# Reshaping a minibinder against a DUF523 domain-containing protein

The target was a DUF523 domain-containing protein.

Target sequence: MYLVSACLAGIDCRYDGRDSANEKIRELVQQGKAIPVCPEQLGGLTTPRISCEIVNQSGDKKIINKEGADRTAEFTLGAERTLAIAKALGINRAIMKSKSPSCGCGLIYDGTFTGNLVPGNGMATDLLIRHGIEVCTEKEYQDITVPPSR

Starting binder sequence: GEEEERELELEGRRFRFRDGEYTLIFEEKPESPEIERQYRQRRAFLEAAVRAYEANKDSGDEELLKAILQYFLDIDETFVDRQRRLSQ

Every structure and outcome here was computed rather than measured, with each effect judged by comparing predicted interfaces.

## Binder position 45 and the surrounding contacts

The first candidate applied Gln41Arg + Phe45Met + Arg51Gln + Phe79Pro to the starting design. In the binder's first helix, Gln41 touched the target's Ile11, Asp12 and Gln41, Phe45 lay against target Ala6, Ile11, Pro36 and Val37, and Arg51 hydrogen-bonded to target Gln30. Phe79, in the second helix, grazed target Gln41. The candidate ranked far lower and had no reliable predicted placement. Losing a broad aromatic contact or putting proline into a helix could each have contributed. The starting design remained the parent, the best design so far and the basis for further swaps.

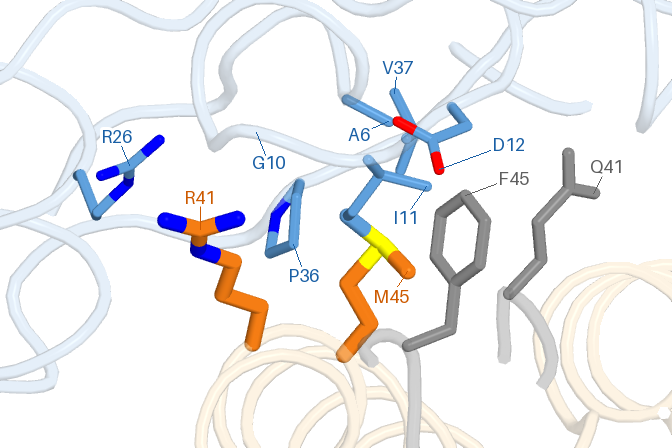
Phe45Met and Gln41Arg near target Ile11, Asp12, Pro36 and Val37, with old side chains gray, new ones orange and target residues blue. Only one of the repeated predictions is pictured each time, with dashes for its possible hydrogen bonds; some don't hold up in repeat predictions, and the text doesn't count them.

Next came Lys29Glu + Phe45Tyr + Tyr71Phe + Thr78Ile. The binder's Lys29 and Thr78 had no lasting target contact, Phe45 covered the nonpolar patch around target Ile11, and Tyr71 rested on target Ile35 and Ile85 while hydrogen-bonding to the Pro36 backbone. This candidate ranked higher and became the parent, with all four swaps. Tyr45 kept the ring's contacts and added hydrogen bonds to target Gln41 and the Cys38 backbone. Phe71 kept its nonpolar partners without the hydrogen bond, Ile78 reached target Leu42, and Glu29 stayed clear of the target. The additions at 45 and 78 were plausible contributors, though neither was tested alone.

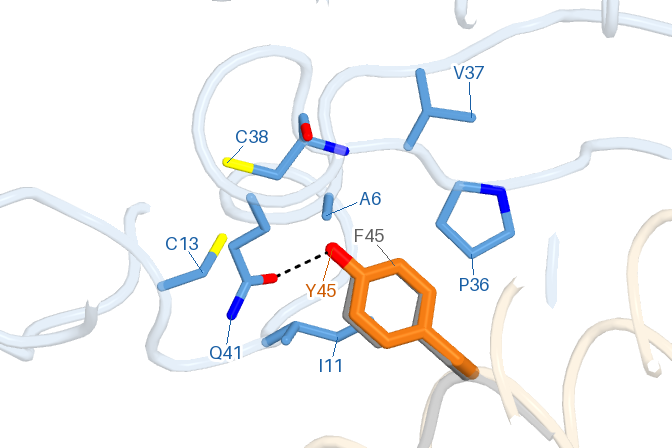
Phe45Tyr among target Ala6, Ile11, Pro36, Val37, Cys38 and Gln41.

Tyr45Met + Arg51Leu replaced the binder's new tyrosine and the arginine that hydrogen-bonded to the backbone of target Gln30. The result ranked lower and was dropped. Met45 only skimmed the patch, and Leu51 touched Gln30 without bonding to it. A flexible methionine probably covered this surface less well than a flat ring, although the arginine's loss may also have mattered.

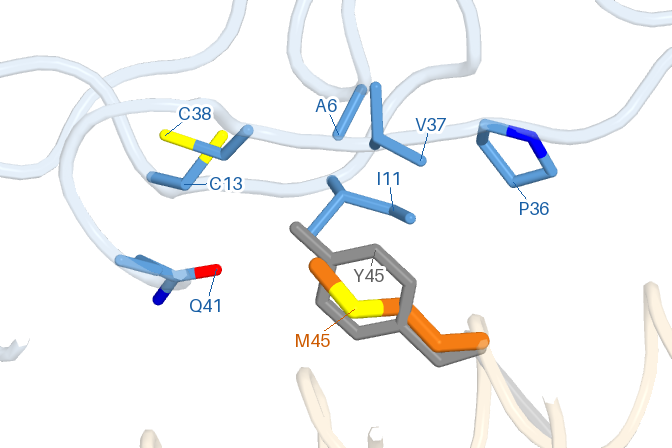
Tyr45Met beside target Ala6, Ile11, Pro36, Cys38 and Gln41.

Glu21His + Tyr45Thr + Ala49Met + Phe71Leu changed both of the binder's central rings, Tyr45 by target Ile11 and Phe71 by target Ile35 and Ile85. Glu21 and Ala49 had only brushed target Gln30 and Ile35, respectively. The ranking fell far below the parent's, and no dependable complex emerged. Shrinking both rings probably removed too much nonpolar contact.

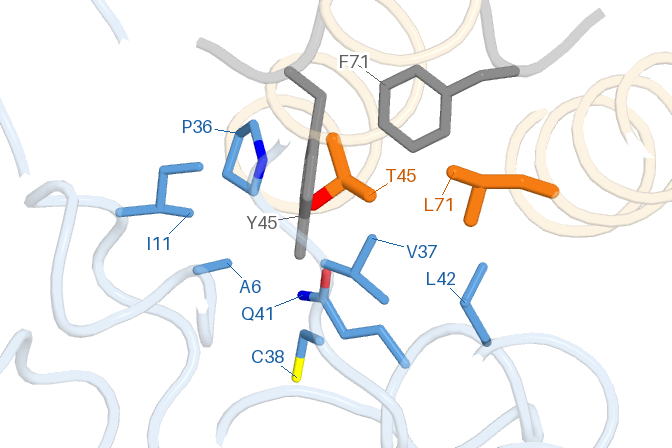
Tyr45Thr and Phe71Leu near target Ile11, Pro36, Val37 and Leu42.

The same two binder rings, lying on either side of the target's Ile35 to Val37 strand, were changed in Tyr45Trp + Phe71Glu. This candidate also ranked far lower. Trp45 met target Ile35 instead of the tyrosine's partners, while Glu71 lay against target Ile85, Ala88 and Leu89. Tryptophan may have been too bulky for the original site, and a carboxylate was likely a poor match for those nonpolar residues.

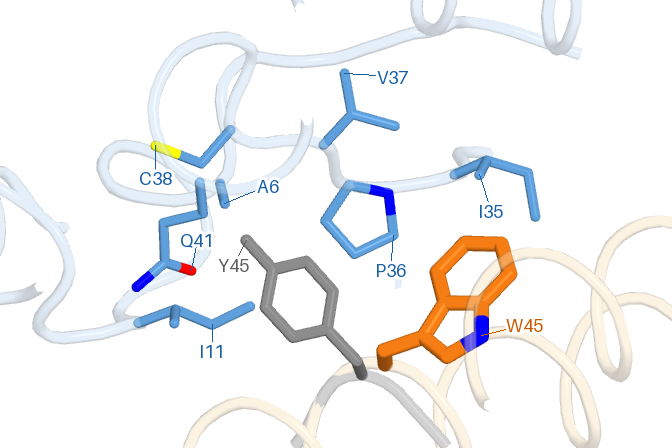
Tyr45Trp with target Ala6, Ile11, Ile35, Pro36 and Val37.

In Tyr45Phe + Ile68Lys + Ile78Val + Phe79Ile, the binder gave up the hydroxyl that reached target Cys38 and Gln41. Ile68 had touched target Leu89, Ile78 had touched Leu42, and Phe79 had grazed Gln41. The candidate ranked far lower, with its position on the target unresolved. Because Phe45 had been tolerated in the starting design, the second-helix swaps were the likelier cause, particularly the charge introduced beside Leu89.

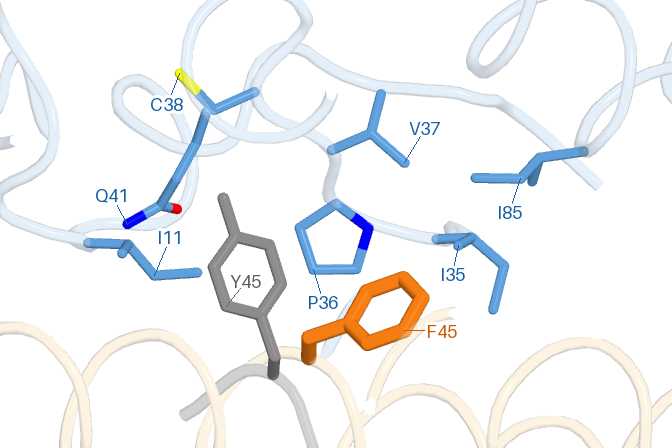
Tyr45Phe near target Ile11, Pro36, Val37, Cys38 and Gln41.

## Along the faces of the two helices

Ala44Lys + Asp74Glu lengthened two binder side chains. Ala44 sat against target Ile11, and Asp74 had no persistent partner. The candidate ranked about level with the parent, which was retained. Lys44 kept the Ile11 contact and hydrogen-bonded to the backbone of target Gly10, and Glu74 formed a salt bridge with target Arg81. Such polar pairs may have gained little because water competes for the same groups.

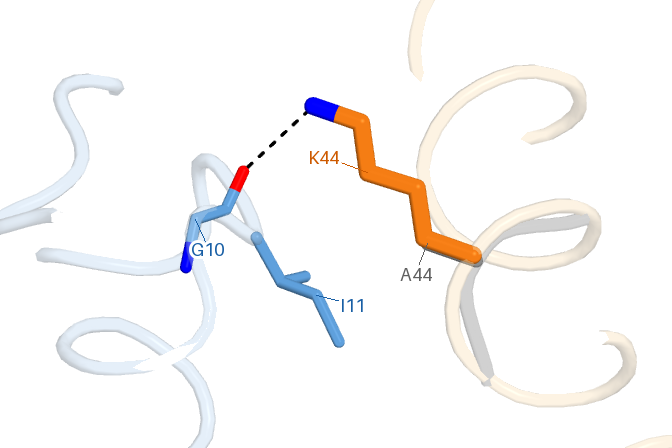
Ala44Lys beside target Gly10 and Ile11.

Gln41Asn + Arg51Trp + Ala55Val + Ala67Arg followed. The binder's Gln41 touched target Ile11 and hydrogen-bonded to Asp12, Gln41 and Thr47. Arg51 met target Gln30, Ala55 met Gly32, and Ala67 met Ala88 and Leu89. This combination ranked lower and was not kept. The shorter Asn41 lost the bonds to Thr47 and the Asp12 backbone, and Trp51 made none to Gln30. Arg67 gained one to the Ala88 backbone, but binder Ala52 and Leu64 lost their contacts. Reduced reach at 41 and added bulk elsewhere may have loosened the fit.

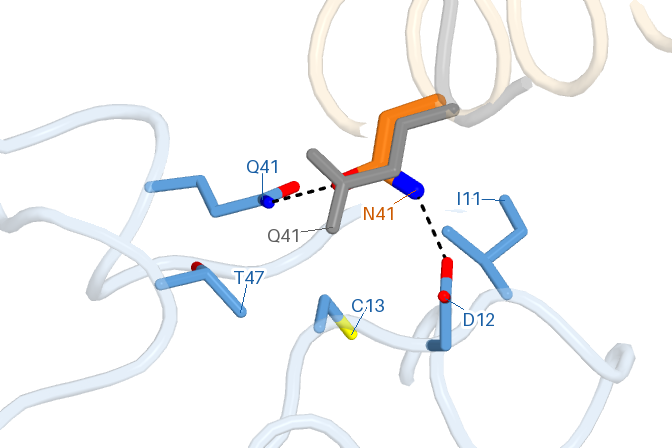
Gln41Asn near target Ile11, Asp12, Gln41 and Thr47.

Ala48Glu + Arg51Leu + Ala55Leu + Phe71Arg altered binder residues that touched, in turn, target Pro36, Gln30, Gly32 and the Ile35 and Ile85 pair. It ranked far lower, and the prediction settled on no clear arrangement. The swaps at 48 and 71 both brought charge to nonpolar contacts, a likely liability.

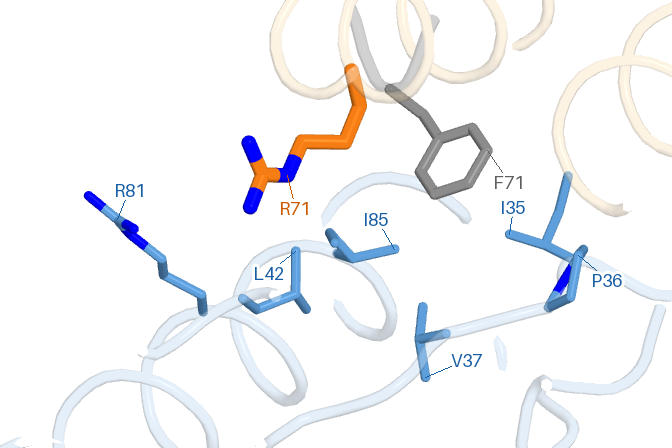
Phe71Arg, overlaid on the parent's pose, near target Ile35, Val37, Leu42 and Ile85.

Gly20Ala + Tyr45Glu paired a binder loop glycine that brushed target Gln30 with the tyrosine covering target Ala6, Ile11, Pro36 and Val37. The pair ranked far below the parent and gave no trustworthy placement. An acid in place of the ring was the more obvious mismatch, though replacing glycine can also strain a loop.

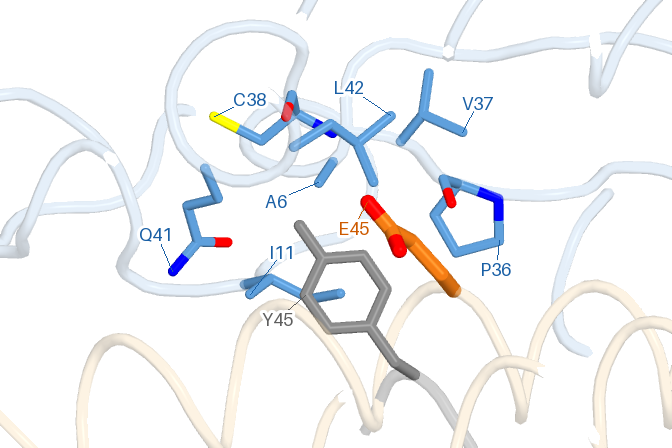
Tyr45Glu, overlaid on the parent's pose, among target Ala6, Ile11, Pro36 and Val37.

Gly20Arg + Ala48Glu changed the same binder glycine near target Gln30, along with the alanine resting on target Pro36. Again the candidate ranked far lower and could not be placed with confidence. Glu48 had now appeared twice with this outcome, suggesting that the site disfavored a long, charged side chain. The same was true of replacing Gly20, however, so the two effects could not be separated.

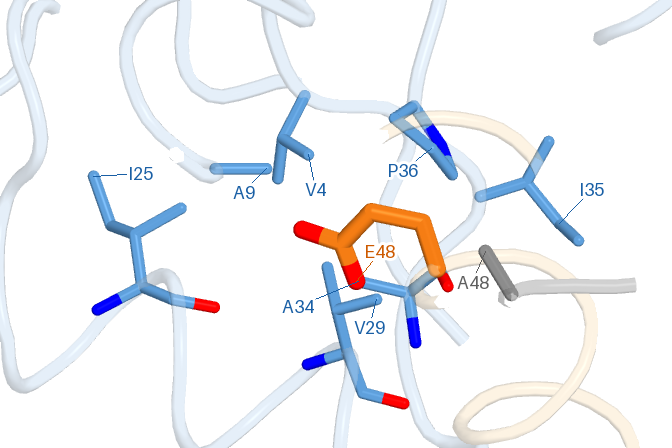
Ala48Glu, overlaid on the parent's pose, near target Ile25, Val29, Ile35 and Pro36.

## Binder position 37 and the helix contacts beyond it

The next candidate was Arg37Lys + Arg51Met + Ala55Phe + Leu64Tyr. The binder's Arg37 formed a salt bridge with target Asp12, hydrogen-bonded to the Asp12 and Gly17 backbones, and lay against Thr47. Arg51, Ala55 and Leu64 met target Gln30, Gly32 and Leu89, respectively. It ranked lower, leaving the parent unchanged. Lys37 kept the salt bridge and the Gly17 bond, Met51 touched Gln30 without bonding, Phe55 extended to target Lys33, and Tyr64 stayed on Leu89. With so much preserved, the contacts did not clearly explain the decline.

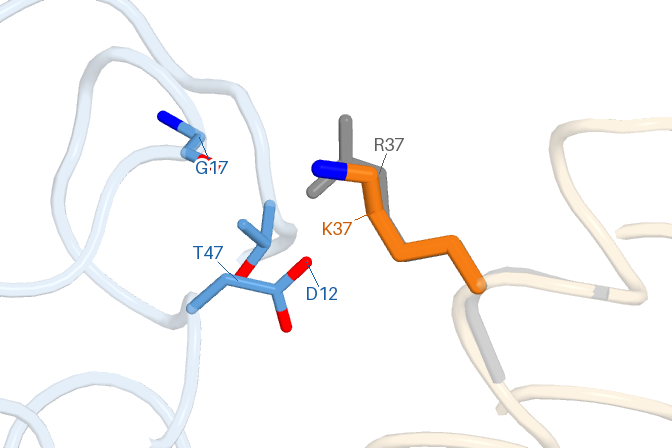
Arg37Lys with target Asp12, Gly17 and Thr47.

Arg37Tyr + Phe79Trp removed the binder charge paired with target Asp12 and enlarged the ring that grazed target Gln41. The ranking hardly moved, and neither swap was adopted. Tyr37 retained the contacts with Thr47 and the Asp12 backbone, and Trp79 lay more fully against Gln41. Binder Gln41 lost some contacts, and Tyr45 lost its bond to target Cys38. The salt bridge from position 37 therefore seemed dispensable, unless the tryptophan had compensated.

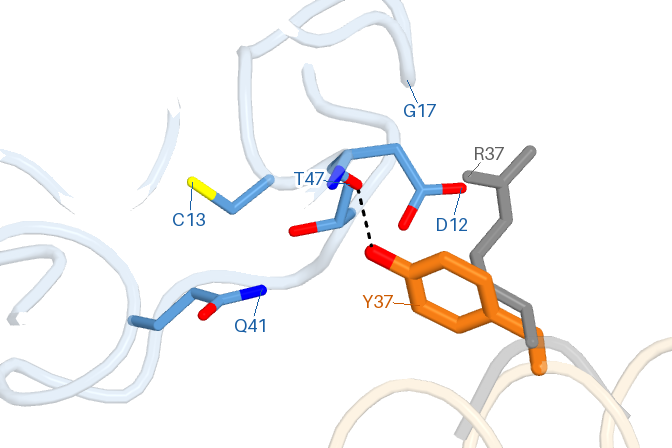
Arg37Tyr near target Asp12, Gly17 and Thr47.

Ala48Pro + Ala49Val + Ala55Glu + Leu64Met involved binder residues touching target Pro36, Ile35 (lightly), Gly32 and Leu89, respectively. This candidate ranked about the same, so the parent stood. Pro48 met both target Val29 and Pro36, Val49 and Glu55 had no stable partners, and Met64 grazed target Ala88. Binder Phe71 gained target Val37 and Leu42, while Tyr45 and Arg51 lost backbone hydrogen bonds. Gains and losses may have balanced, and a compact nonpolar residue appeared acceptable at 48.

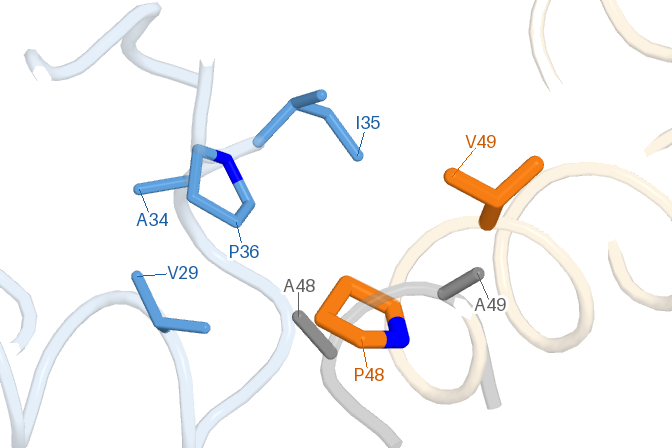
Ala48Pro and Ala49Val beside target Val29, Ala34, Ile35 and Pro36.

Ala49Pro + Phe71Ala exchanged the binder alanine that brushed target Ile35 and the ring that rested on Ile35 and Ile85. It ranked far lower. Pro49 touched Ile35, but Ala71 made only glancing contact with target Ile85 and Leu89. Removing the ring probably left nonpolar surface uncovered, and proline may also have distorted the first helix.

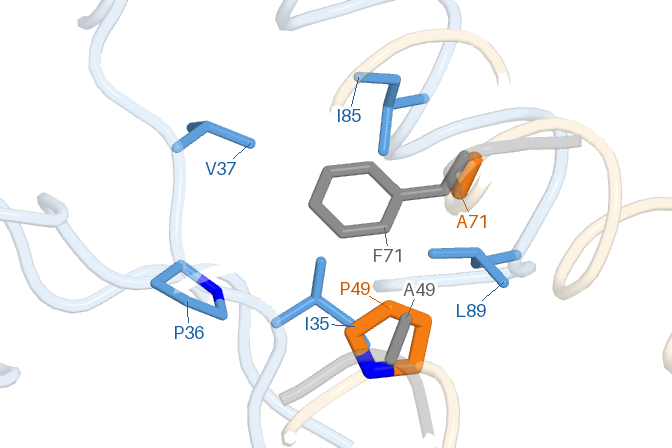
Phe71Ala and Ala49Pro near target Ile35, Pro36, Ile85 and Leu89.

Arg37Val + Ala67Asp replaced the binder arginine that engaged target Asp12, Gly17 and Thr47, and the alanine against target Ala88 and Leu89. The candidate ranked higher, and both swaps passed into a new parent. Val37 only brushed Asp12 and Thr47, and Asp67 touched just Ala88, so the local contacts did not account for the gain. Elsewhere, binder Ile75 reached target Leu42 and Arg82 hydrogen-bonded to the target's Gly44 backbone, while Tyr45 lost its Cys38 bond. The second helix may have settled a little differently.

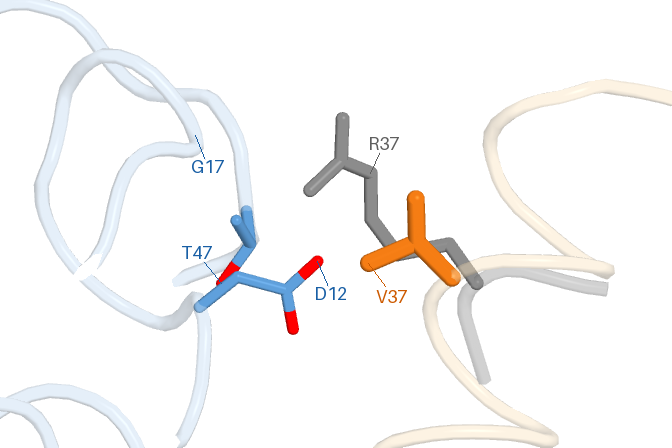
Arg37Val beside target Asp12, Gly17 and Thr47.

Val37Arg + Gln83Glu then changed the binder valine lying lightly by target Asp12 and Thr47, plus a glutamine with no regular target contact. It ranked roughly even with the new parent and was set aside. Arg37 regained its salt bridge and Glu83 found no partner. This suggested that the salt bridge added little, and that valine itself had not driven the preceding gain.

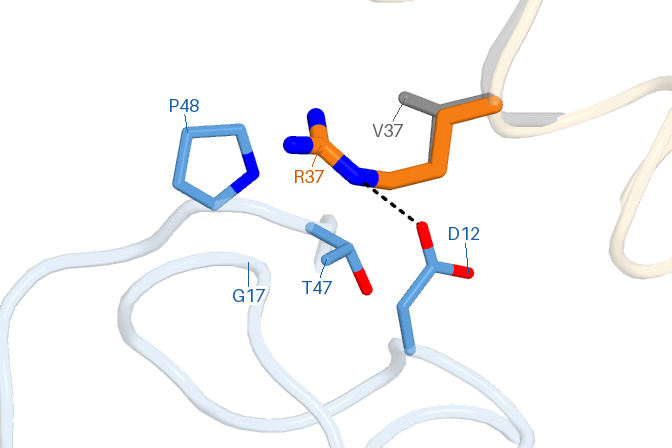
Val37Arg near target Asp12, Gly17, Thr47 and Pro48.

In Pro33Glu + Val37Arg + Asp67Ala + Arg82Met, the binder's Pro33 had no consistent contact, Val37 brushed target Asp12 and Thr47, Asp67 touched target Ala88, and Arg82 met target Gly44 and Thr46. The ranking was essentially unchanged, and the parent was kept. Arg37 paired with Asp12, Ala67 recovered Leu89, and Tyr45 regained Cys38. Glu33 made no contact, Met82 grazed target Leu45, and Ile75 lost Leu42. Both of the recently adopted swaps had been reversed here without evident cost, so neither appeared essential.

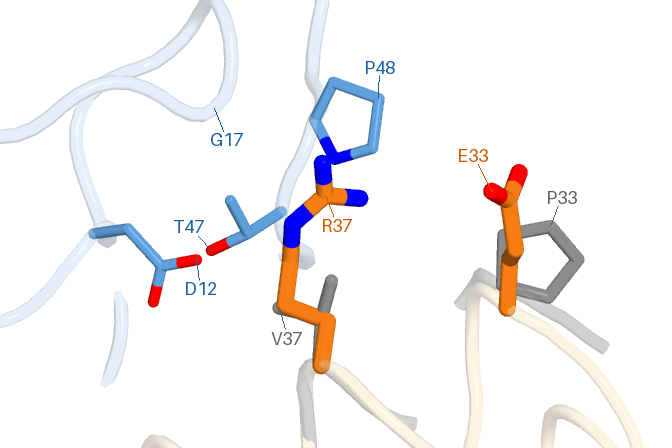
Val37Arg and Pro33Glu with target Asp12, Gly17, Thr47 and Pro48.

## The face opposite target Ile35

Glu34Met + Arg51Lys + Ala52Ile + Phe71Gln came next. The binder's Glu34 grazed target Thr47, Arg51 lay against Gln30, Ala52 brushed Met1, Gly32 and Ile35, and Phe71 rested on Ile35 and Ile85. The candidate ranked far lower and yielded no reliable complex. A polar amide was probably a poor substitute for the ring, consistent with the other nonaromatic residues tried at 71, although Ile52 may also have crowded the interface.

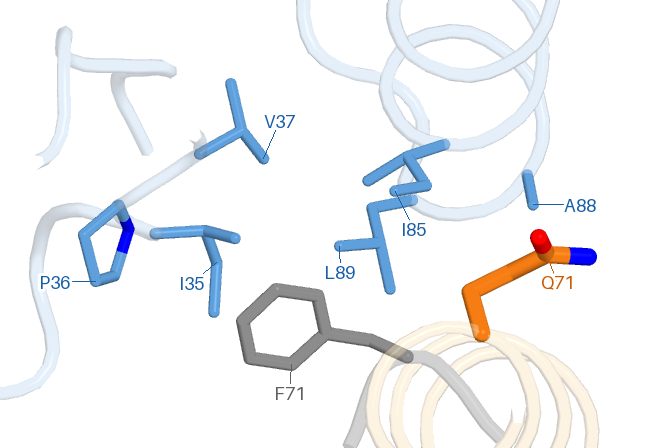
Phe71Gln, overlaid on the parent's pose, near target Ile35, Val37, Ile85 and Leu89.

## What the target asks of a binder

The best design carried Lys29Glu + Arg37Val + Phe45Tyr + Ala67Asp + Tyr71Phe + Thr78Ile. It ranked far higher than the starting design, and its interface was predicted with confidence.

Final binder sequence: GEEEERELELEGRRFRFRDGEYTLIFEEEPESPEIEVQYRQRRAYLEAAVRAYEANKDSGDEELLKDILQFFLDIDEIFVDRQRRLSQ

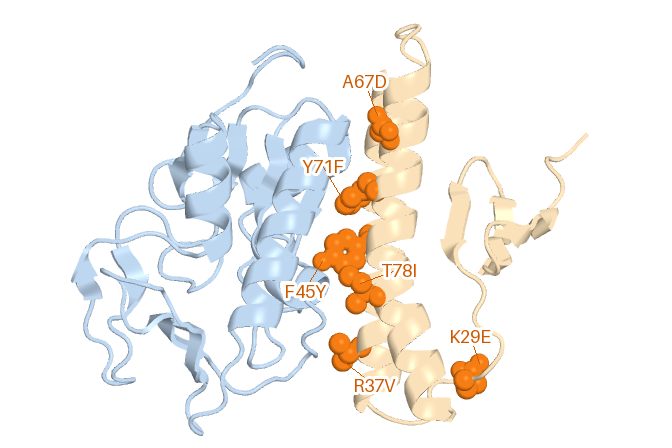
The final complex, with the target pale blue, the binder pale orange and side chains that differ from the start as orange spheres.

The predictions favored two aromatic anchors on the binder: tyrosine at 45, over target Ala6, Ile11 and Pro36 and hydrogen-bonded to target Gln41, and phenylalanine at 71, against target Ile35 and Ile85. The starting design had held the opposite pairing of these rings. Every candidate with a nonaromatic residue at either position ranked lower, as did the one with Trp45, although all carried other swaps too.

Around these anchors, the predictions favored a compact nonpolar residue at binder position 48, by target Pro36, and aliphatic side chains at 68, 75 and 78, facing target Leu89 and Leu42. Binder Arg40 and Gln41 supplied the polar contacts to target Asp12, though Arg40 was never varied. Arg51, by target Gln30, seemed worth keeping, since every candidate replacing it ranked lower. Positions 37, 44 and 67 were more permissive, and extra salt bridges brought no clear benefit. The predictions argued chiefly against shrinking the anchors or placing charge on the nonpolar surface around them, and more tentatively against replacing the binder's Gly20.